A protein surface rich in glutamate, aspartate and asparagine poses a chemical problem: its side chains are comfortable in water, and a binder that covers them must make up for the water it displaces. The site here is such a surface, largely helical, with an arginine and some leucines among the polar groups. It belongs to a DNA-binding HxlR family transcriptional regulator from Methanococcus maripaludis.

The target sequence, possibly one domain of the protein, is: MSILKLLSKAYATDVLNLLNERGEMYFGEILNELDIHKSNLSKLLAEIEENGLVSLKEVSENKRMPKKYYKLTKKGLEILNKCNEIEKIQSENE

The starting binder is an antibody Fv: VH: EVQLQQSGAELVKPGSSVKISCKTSGDPFMRYPKNWVKQSHGKSLEWIGNILTSLGKARYNQKFKGKATLTVDKSSSTAYIQLNSLTSEDSAVYYCARQSNVYIGGRYDFLDYWGQGTTLTVSS VL: DIVMTQSPASLSASVGDTVTITCRASEFIDKALTWYQQKQGGSPQLLVYAASNLADAVPSRFSGSGSGTQFSLKINRLQPEDFGTYYCQHLTLFTSAFGGGTKLEIK

The predicted pose of the binder on its target:
């Protein structure tokens, strides 16, 4: 899948910008911030992680469910910066 | 050269509203939350709240809920505070500030760049 | 709601003195404590972040210390440009509180 096609999906750049601003977040925190359906966020994060834009860390405690933590990678940051530069060029008027 | 440029001084009547702007330059706007801080003449700093610029989500000091509304305009790299139902107690200098962070065994946040301040005078 | 208690409220000192300003948090905040300097007529400026880390261009005569609930800012060999008001702040992504400030005046 083209990286540009992935980045054009709903919430894709929102997730990256949120992680860039807020830092490492677990799934539930991202879900609460984006007002996105849980299954859609799960699928989106899996695709973003598979393409190396975020890293996944699972933390297992004496709890019934492990938490999945997401963090923007160096590759993810570089791609996000290019996306933001493209949007800036598009929005700049004469 | 990160800069936060605030709008000019305001002289307003009690009961009115005012909107103060804070235009940022020299950094990625959506990377850094923006904070608003009140300083009454001769008094301490009071935290009003901050806003996550990526999503436009604000958080407030309980004292300022209903008084202040924080917003952002990503296309112009500008943060705003609106103050409603003004009284003489709202007369103060209002600062915007950039919230930066480091990771050194945890996340630690701080206000590294500040606007020049906007003086609000509420007079009858 | 977290409360930051800063002391003293004012302090008179001479050039060359060593002064210490303290800040106490009403709850455990680990090292999430920041110090600012505000000179008359100016905006606050970052001095120390994460309790003990000096911001860029801050002279080494400034030092911050503390963890948990008790914090200090120490200024060695006080210089004329160090006079002004000092504030501590606790700040996270979600909440913040400032101390009441310490006005440092020349004696």
């Amino acid at each position: 899948m083209s990286i540009l096609k992935l980045l054009s999906k709903a919430y894709a750049t929102d997730v990256l910008n949120l992680l860039n601003e807020r830092g490492e977040m677990y799934f539930g925190e991202i879900l609460n911030e984006l007002d996105i359906h849980k299954s859609n966020l799960s699928k989106l994060l899996a695709e973003i992680e598979e393409n190396g834009l975020v890293s996944l860390k699972e933390v297992s405690e004496n709890k019934r469910m492990p938490k999945k933590y997401y963090k923007l990678t160096k590759k993810g940051l570089e791609i996000l910066n290019k996306c933001n530069e493209i949007e800036k060029i598009q929005s700049e008027n004469e | 050269e990160v800069q936060l440029q605030q709008s000019g001084a305001e002289l307003v009547k009690p009961g009115s509203s005012v909107k103060i702007s804070c235009k940022t330059s020299g950094d990625p706007f959506m990377r850094y939350p923006k904070n608003w801080v009140k300083q009454s003449h001769g008094k301490s700093l009071e935290w009003i709240g901050n806003i996550l610029t990526s999503l436009g989500k604000a958080r407030y000091n309980q004292k300022f809920k209903g008084k202040a509304t924080l917003t952002v305009d990503k296309s112009s790299s500008t943060a705003y505070i609106q103050l409603n139902s003004l009284t003489s107690e709202d007369s103060a200098v209002y600062y915007c500030a950039r919230q930066s962070n480091v990771y050194i065994g945890g996340r630690y946040d701080f206000l590294d760049y500040w606007g020049q301040g906007t003086t609000l005078t509420v007079s009858s | 709601d977290i409360v930051m208690t800063q002391s003293p409220a004012s302090l008179s000192a001479s050039v060359g003195d060593t002064v210490t300003i303290t800040c106490r948090a009403s709850e455990f905040i680990d090292k999430a404590l920041t110090w600012y300097q505000q000179k008359q007529g100016g905006s606050p400026q970052l001095l120390v972040y994460a309790a003990s880390n000096l911001a860029d261009a801050v002279p080494s005569r400034f030092s911050g210390s503390g963890s948990g609930t008790q914090f200090s800012l120490k200024i060695n060999r006080l210089q004329p440009e160090d006079f002004g008001t000092y504030y501590c702040q606790h700040l996270t992504l979600f909440t913040s509180a400032f101390g009441g400030g310490t006005k440092l005046e020349i004696k």

Numbering runs sequentially along each chain and follows no antibody scheme. All structures and binding effects described here are computed, not measured. Each candidate is built from, and compared with, the best design so far, called the working design.

What does heavy-chain Met30Asn/Pro33His/Leu52Tyr do, given that Met30 rests against target Asn17 while Pro33 and Leu52 lie against target Glu21? Predicted binding is much weaker. No reliable pose emerges, so the new contacts are unknown. Two bulky rings may crowd the glutamate, but no single mutation can be blamed.

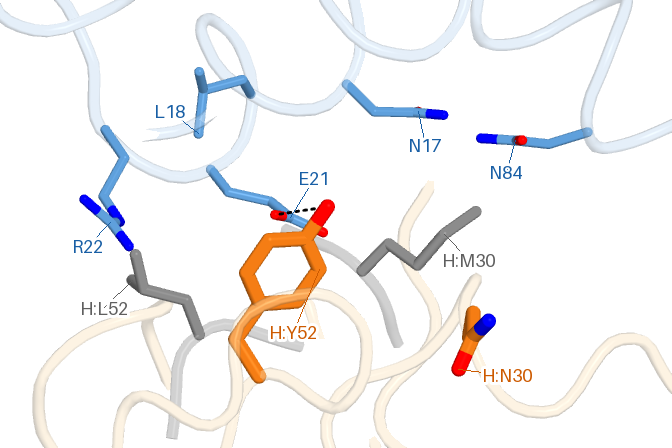
Heavy-chain Leu52Tyr and Met30Asn near target Asn17, Glu21 and Arg22, with old side chains gray, new ones orange and target residues blue. Only one of the repeated predictions is pictured each time, with dashes for its possible hydrogen bonds; some don't hold up in repeat predictions, and the text doesn't count them.

In the heavy chain's CDR-H2 loop, Ser54 touches target Asn17 and hydrogen-bonds to target Glu21 through side chain and backbone. Arg59 forms a salt bridge with target Glu33 but sits near the like-charged target Arg22. How does Ser54Gly/Arg59Asn fare? It is predicted to destabilize the complex greatly, and its placement is uncertain. Losing a hydroxyl and a positive charge plausibly leaves both glutamates short of partners.

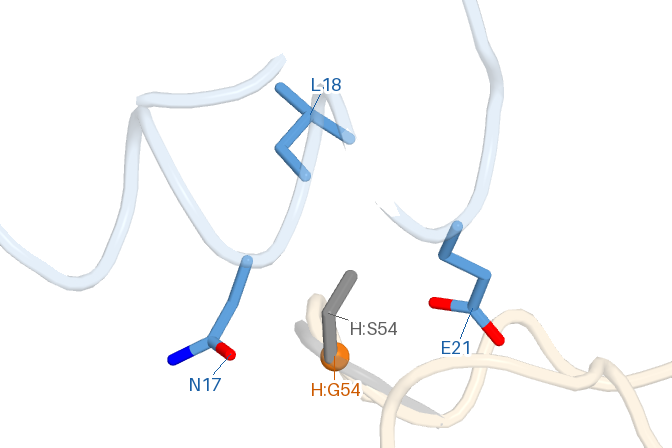
Heavy-chain Ser54Gly, laid onto the earlier design's pose, with target Asn17, Leu18 and Glu21.

Heavy-chain Leu52 contacts target Glu21, heavy-chain Leu55 covers target Leu18, Glu33 and Leu34, and light-chain Leu93 leans on target Arg22. What follows from heavy-chain Leu52Ile/Leu55Met with light-chain Leu93Tyr? The predicted effect is strongly negative, with no dependable model of the complex. All three remain largely hydrophobic, so shape may matter at one or more of these positions.

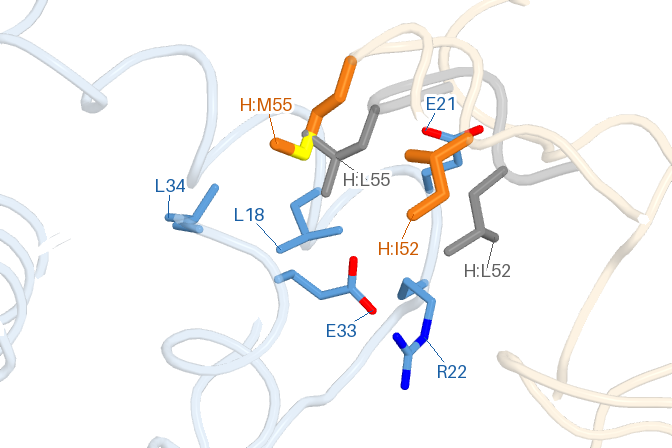
Heavy-chain Leu55Met and Leu52Ile with target Leu18, Glu21, Arg22, Glu33 and Leu34.

How does heavy-chain Met30Asn/Arg31Lys/Ser100Ala compare? Met30 touches target Asn17, Arg31 lies along target Asn20 and hydrogen-bonds to its backbone, and Ser100 has no lasting contact. The candidate is predicted to impair binding severely and cannot be placed with confidence. Lysine keeps the charge but lacks arginine's flat, hydrogen-bonding guanidinium group, one possible cost among the three changes.

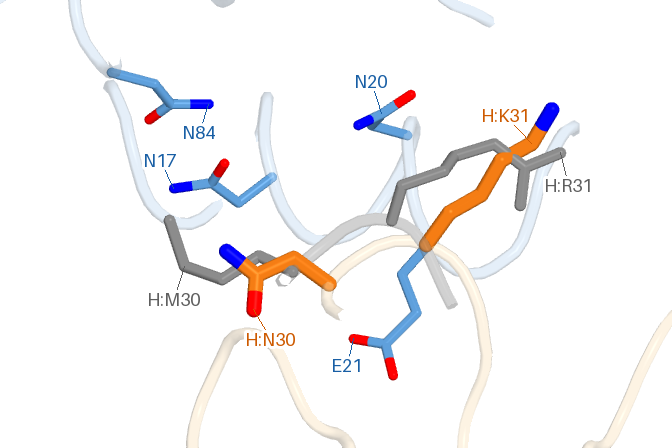
Heavy-chain Arg31Lys and Met30Asn with target Asn17, Asn20, Glu21 and Asn84.

Heavy-chain Asn101, in CDR-H3, makes no steady contact with the target. What is the effect of Asn101Thr? Predicted binding is weaker. The threonine also finds no partner, while heavy-chain Lys57 loses its hydrogen bond to the backbone of target Glu33. The effect seems indirect, and the contacts do not reveal its route.

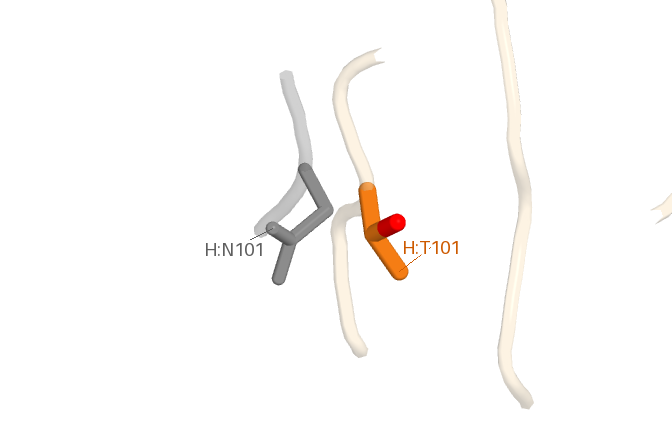
Heavy-chain Asn101Thr, with no target residue close enough to draw.

In the same heavy-chain loop, Tyr103 grazes target Arg22, Gly23 and Glu24, and Arg107 hydrogen-bonds to the backbone of target Arg22. What comes of Tyr103Glu/Arg107Tyr? The predicted effect is negative. The new glutamate forms a salt bridge with target Lys71 and the tyrosine settles against target Gly23 and Glu24, but the backbone bond is gone, as is the contact between heavy-chain Met30 and target Asn17. Adding negative charge beside an acidic site may outweigh the gains.

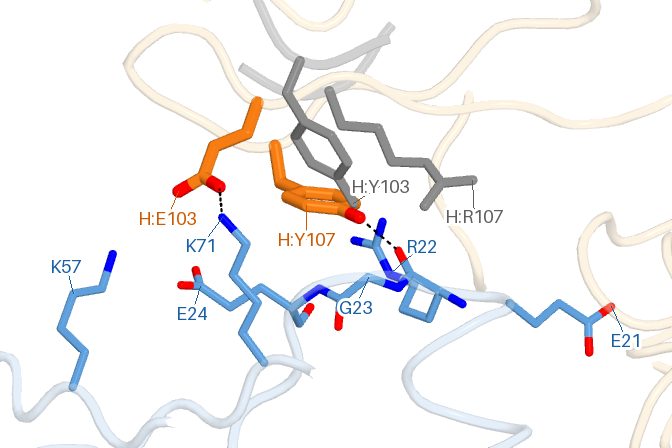
Heavy-chain Arg107Tyr and Tyr103Glu with target residues including Arg22, Gly23, Glu24 and Lys71.

What about heavy-chain Tyr103Asp alone, replacing the ring that brushes target Arg22, Gly23 and Glu24? It is predicted to destabilize the complex. The aspartate makes no steady contact, although heavy-chain Met30 now reaches target Asn84. In this setting, the ring's light touch may be worth more than an unpaired charge.

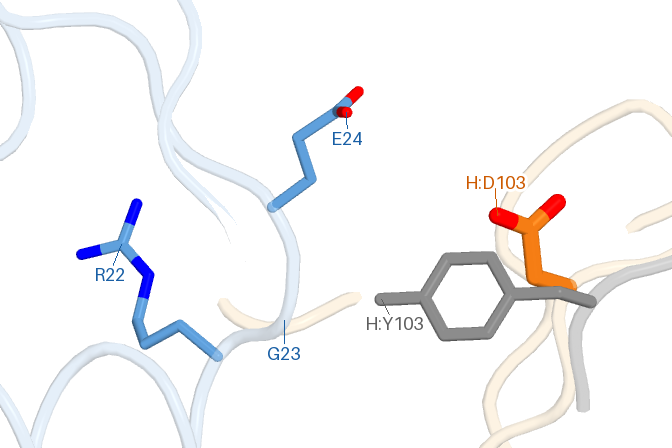
Heavy-chain Tyr103Asp with target Arg22, Gly23 and Glu24.

Heavy-chain Arg31 bonds to the backbone of target Asn20, and heavy-chain Arg59 pairs with target Glu33. What happens with the aromatic replacements Arg31Phe/Arg59Tyr? Predicted binding is far weaker, and no trustworthy pose is found. Phenylalanine's ring cannot donate a conventional hydrogen bond and tyrosine cannot supply the salt bridge, so either loss could contribute.

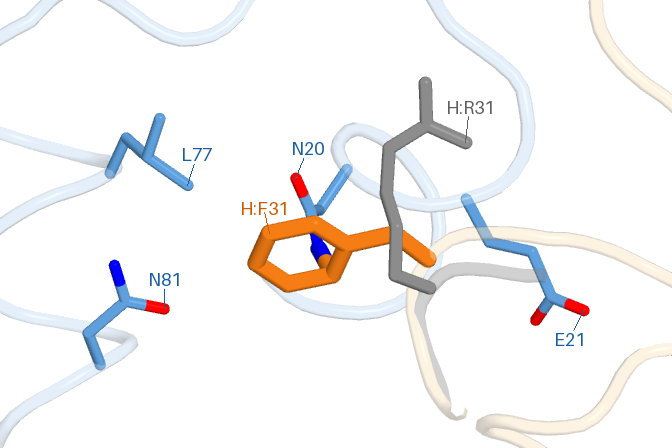
Heavy-chain Arg31Phe with target Asn20, Glu21, Leu77 and Asn81.

Where does heavy-chain Met30Asn/Arg31Gln lead, putting amides in place of the residues that meet target Asn17 and Asn20? It is predicted to impair binding greatly, leaving the pose unresolved. Amides can pair with asparagine, but these are shorter than the side chains they replace and may not reach. Their separate effects are unknown.

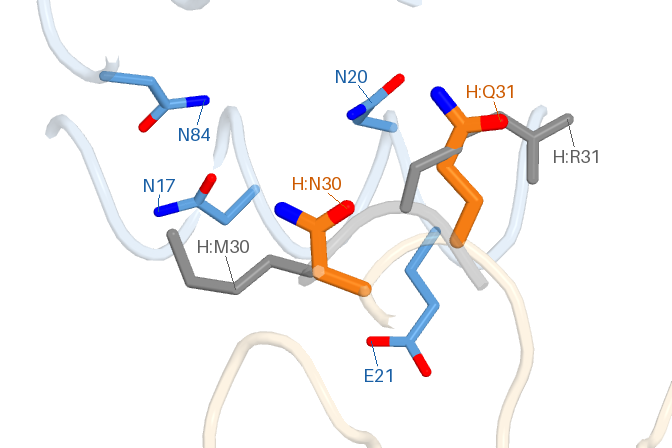
Heavy-chain Arg31Gln and Met30Asn with target Asn17, Asn20, Glu21 and Asn84.

Heavy-chain Thr53 and Ser54 each hydrogen-bond to target Glu21 through backbone and side chain, and Ser54 also touches target Asn17. How does Thr53Ile/Ser54Thr perform? The predicted effect is heavily negative, and no convincing complex forms in the model. Both side chains grow, which may keep the loop from closing around the carboxylate.

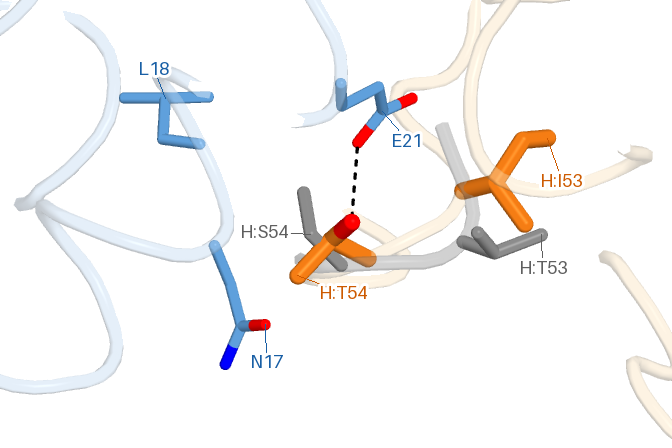
Heavy-chain Ser54Thr and Thr53Ile with target Asn17, Leu18 and Glu21.

What results from heavy-chain Pro33Thr/Asn101Thr/Tyr103Asp? Pro33 sits against target Glu21, Asn101 has no steady partner, and Tyr103 skims target Arg22, Gly23 and Glu24. Predicted binding is stronger, and this becomes the working design. Thr33 hydrogen-bonds to Glu21 through its hydroxyl and backbone, where proline has no hydrogen to donate. Thr101 remains unengaged, and Asp103 lies near the like-charged Glu24.

Elsewhere in the heavy chain, Met30 gains target Asn84, Arg107 bonds to the backbone of target Glu24, and Lys57 loses its bond to the backbone of target Glu33. Since the other two mutations each lose ground alone, Thr33 is the likeliest source of the gain, though it is never tested by itself.

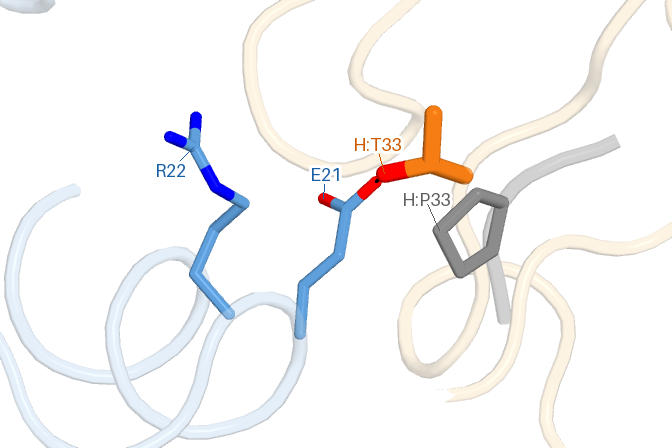
Heavy-chain Pro33Thr with target Glu21 and Arg22.

Heavy-chain Leu52 now contacts target Glu21, Arg22 and Glu33. Heavy-chain Lys57 bonds to the backbone of target Asn32 and forms a salt bridge with Glu33, while light-chain Leu93 rests on Arg22. How does heavy-chain Leu52Lys/Lys57Tyr with light-chain Leu93Tyr compare? It is predicted to destabilize the complex severely and yields no reliable pose. A lysine at 52 might pair with the glutamates, but could also repel Arg22 and fill the space poorly.

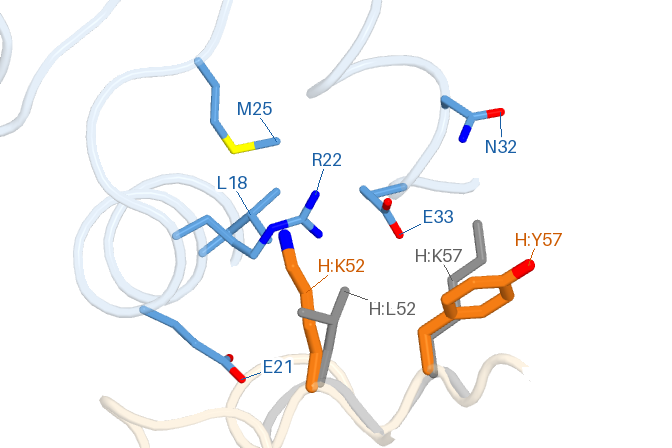
Heavy-chain Lys57Tyr and Leu52Lys, laid onto the earlier design's pose, with target residues including Glu21, Arg22, Asn32 and Glu33.

What does heavy-chain Lys57Tyr do alone, replacing that partner of target Asn32 and Glu33? It is predicted to impair binding. The tyrosine only grazes target Asp14, Glu33 and Leu34. Heavy-chain Leu55 loses Glu33 and Leu34, and heavy-chain Met30 loses target Asn17, although the light-chain Leu93 backbone gains a hydrogen bond to target Arg22. The lysine's salt bridge probably helps seat neighboring residues too.

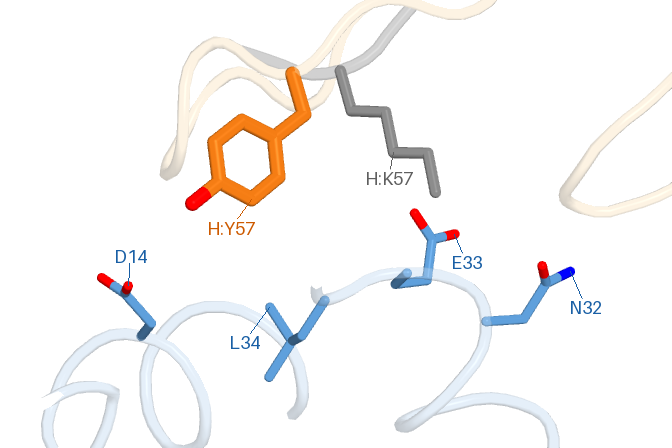
Heavy-chain Lys57Tyr with target Asp14, Asn32, Glu33 and Leu34.

Heavy-chain Thr53 hydrogen-bonds to target Glu21. What happens when Thr53Arg puts a positive charge there? Predicted binding is much weaker, with no credible placement. The charges are complementary, but arginine is probably too large for a position whose backbone must approach the glutamate closely.

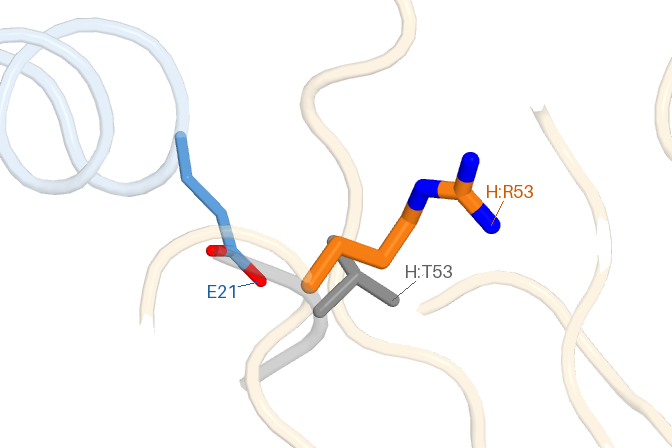
Heavy-chain Thr53Arg with target Glu21.

How does heavy-chain Met30Asn/Ile51Asn/Lys57His fare, when Met30 lies against target Asn17 and Asn84, Ile51 scarcely meets target Glu21, and Lys57 holds target Asn32 and Glu33? The predicted effect is negative. Asn30 merely brushes Asn17 and Glu21, and Asn51 remains marginal. His57 touches and hydrogen-bonds to Glu33, but the salt bridge and the Asn32 bond disappear. Shorter reach and lost charge are both plausible costs.

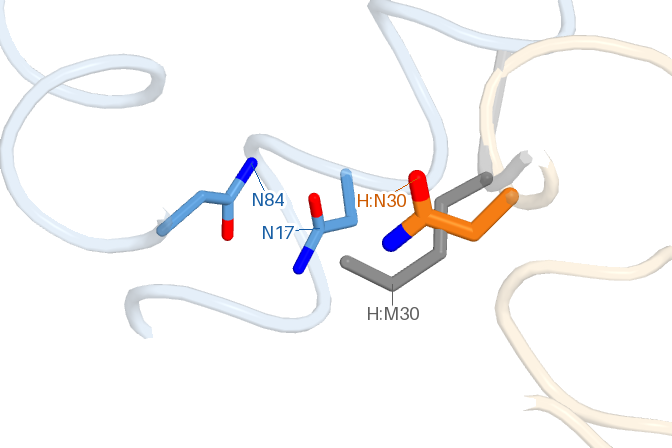
Heavy-chain Met30Asn with target Asn17 and Asn84.

Heavy-chain Tyr32 has only glancing contact with target Glu21, while heavy-chain Thr53 bonds to it through hydroxyl and backbone. What is the outcome of Tyr32Phe/Thr53Ser? The pair is predicted to stabilize the complex and is carried into the working design. Phe32 stays peripheral, and Ser53 keeps only the backbone hydrogen bond, so the contacts do not explain the gain. Small size may matter more at 53 than a side-chain bond, but neither mutation is isolated.

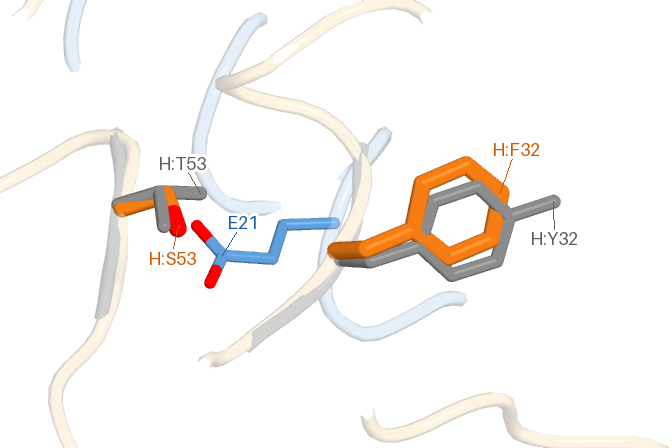
Heavy-chain Thr53Ser and Tyr32Phe with target Glu21.

What follows from heavy-chain Met30Ser/Ser53Arg, with Met30 touching target Asn17 and Asn84 and the Ser53 backbone bonded to target Glu21? Predicted binding is far weaker. Ser30 makes no steady contact, and Arg53 keeps the backbone bond without adding a salt bridge. Heavy-chain Lys57 no longer nestles against target Glu33, and heavy-chain Asp103 again approaches target Glu24. Lost contact at 30 and excess bulk at 53 may both contribute.

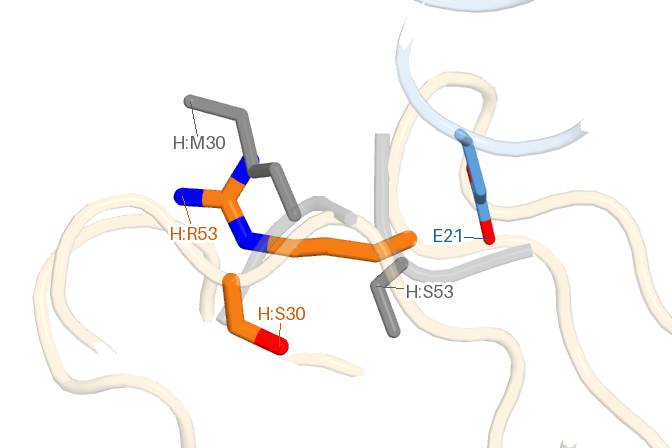
Heavy-chain Met30Ser and Ser53Arg, the old binder laid onto the new pose, with target Glu21.

Heavy-chain Gln99, at the base of CDR-H3, has no lasting contact with the target. What does Gln99Met do? It is predicted to improve binding and joins the working design. The methionine only brushes target Arg22, but heavy-chain Thr101 now hydrogen-bonds to that arginine. Methionine may settle the loop into a more suitable shape, even though heavy-chain Asp103 comes near the like-charged target Glu24.

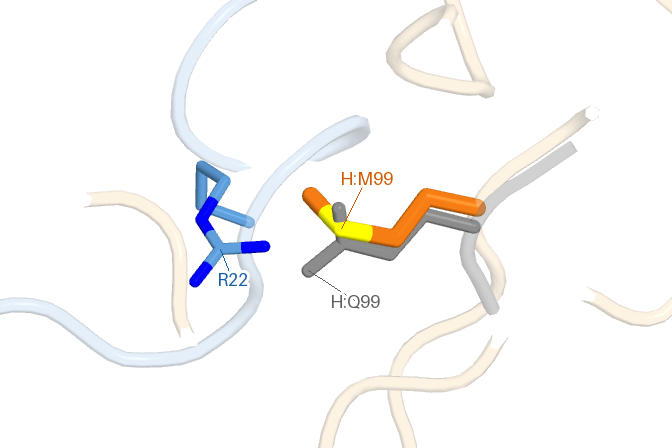
Heavy-chain Gln99Met with target Arg22.

This design is the best overall, carrying heavy-chain Tyr32Phe/Pro33Thr/Thr53Ser/Gln99Met/Asn101Thr/Tyr103Asp and an unchanged light chain. Its predicted binding is much stronger than that of the starting antibody, and its interface is modelled with confidence.

Its sequence is: VH: EVQLQQSGAELVKPGSSVKISCKTSGDPFMRFTKNWVKQSHGKSLEWIGNILSSLGKARYNQKFKGKATLTVDKSSSTAYIQLNSLTSEDSAVYYCARMSTVDIGGRYDFLDYWGQGTTLTVSS VL: DIVMTQSPASLSASVGDTVTITCRASEFIDKALTWYQQKQGGSPQLLVYAASNLADAVPSRFSGSGSGTQFSLKINRLQPEDFGTYYCQHLTLFTSAFGGGTKLEIK

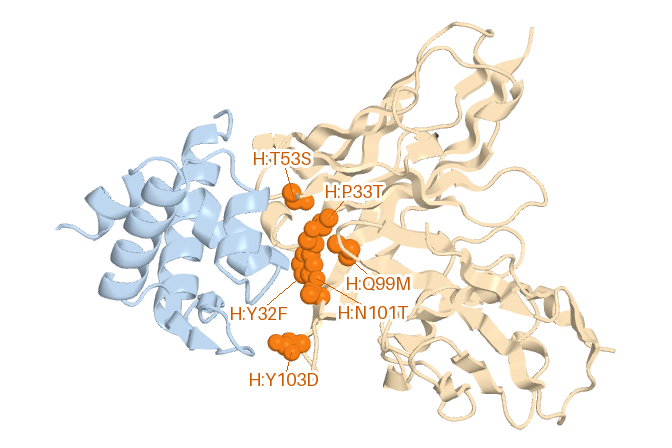
The final complex, target pale blue and binder pale orange, with side chains that differ from the start shown as orange spheres.

The predictions favor, above all, small hydrogen-bond donors around target Glu21: the backbones of heavy-chain Thr33, Ser53 and Ser54, and the hydroxyls of Thr33 and Ser54. They also favor positive charge at target Glu33, supplied by heavy-chain Lys57 and Arg59. Target Arg22 is held by a hydrogen bond from heavy-chain Thr101, a salt bridge with heavy-chain Asp109 and contact with light-chain Leu93. Heavy-chain Arg107 bonds to the backbone of target Arg22 and Glu24 and pairs with target Glu29.

Around these anchors, the favored design keeps heavy-chain Leu52 against target Glu21, Arg22 and Glu33, and heavy-chain Leu55 over target Leu18 and Leu34. Long side chains at heavy-chain 30 and 31, methionine and arginine, reach target Asn17, Asn84 and Asn20. The clearest changes to avoid, according to the predictions, are arginine at heavy-chain 53 and replacing the lysine at heavy-chain 57 with a neutral ring. Shortening heavy-chain Met30 or replacing the interface leucines and arginines also accompanies weaker predicted binding, though that evidence comes only from combined mutations.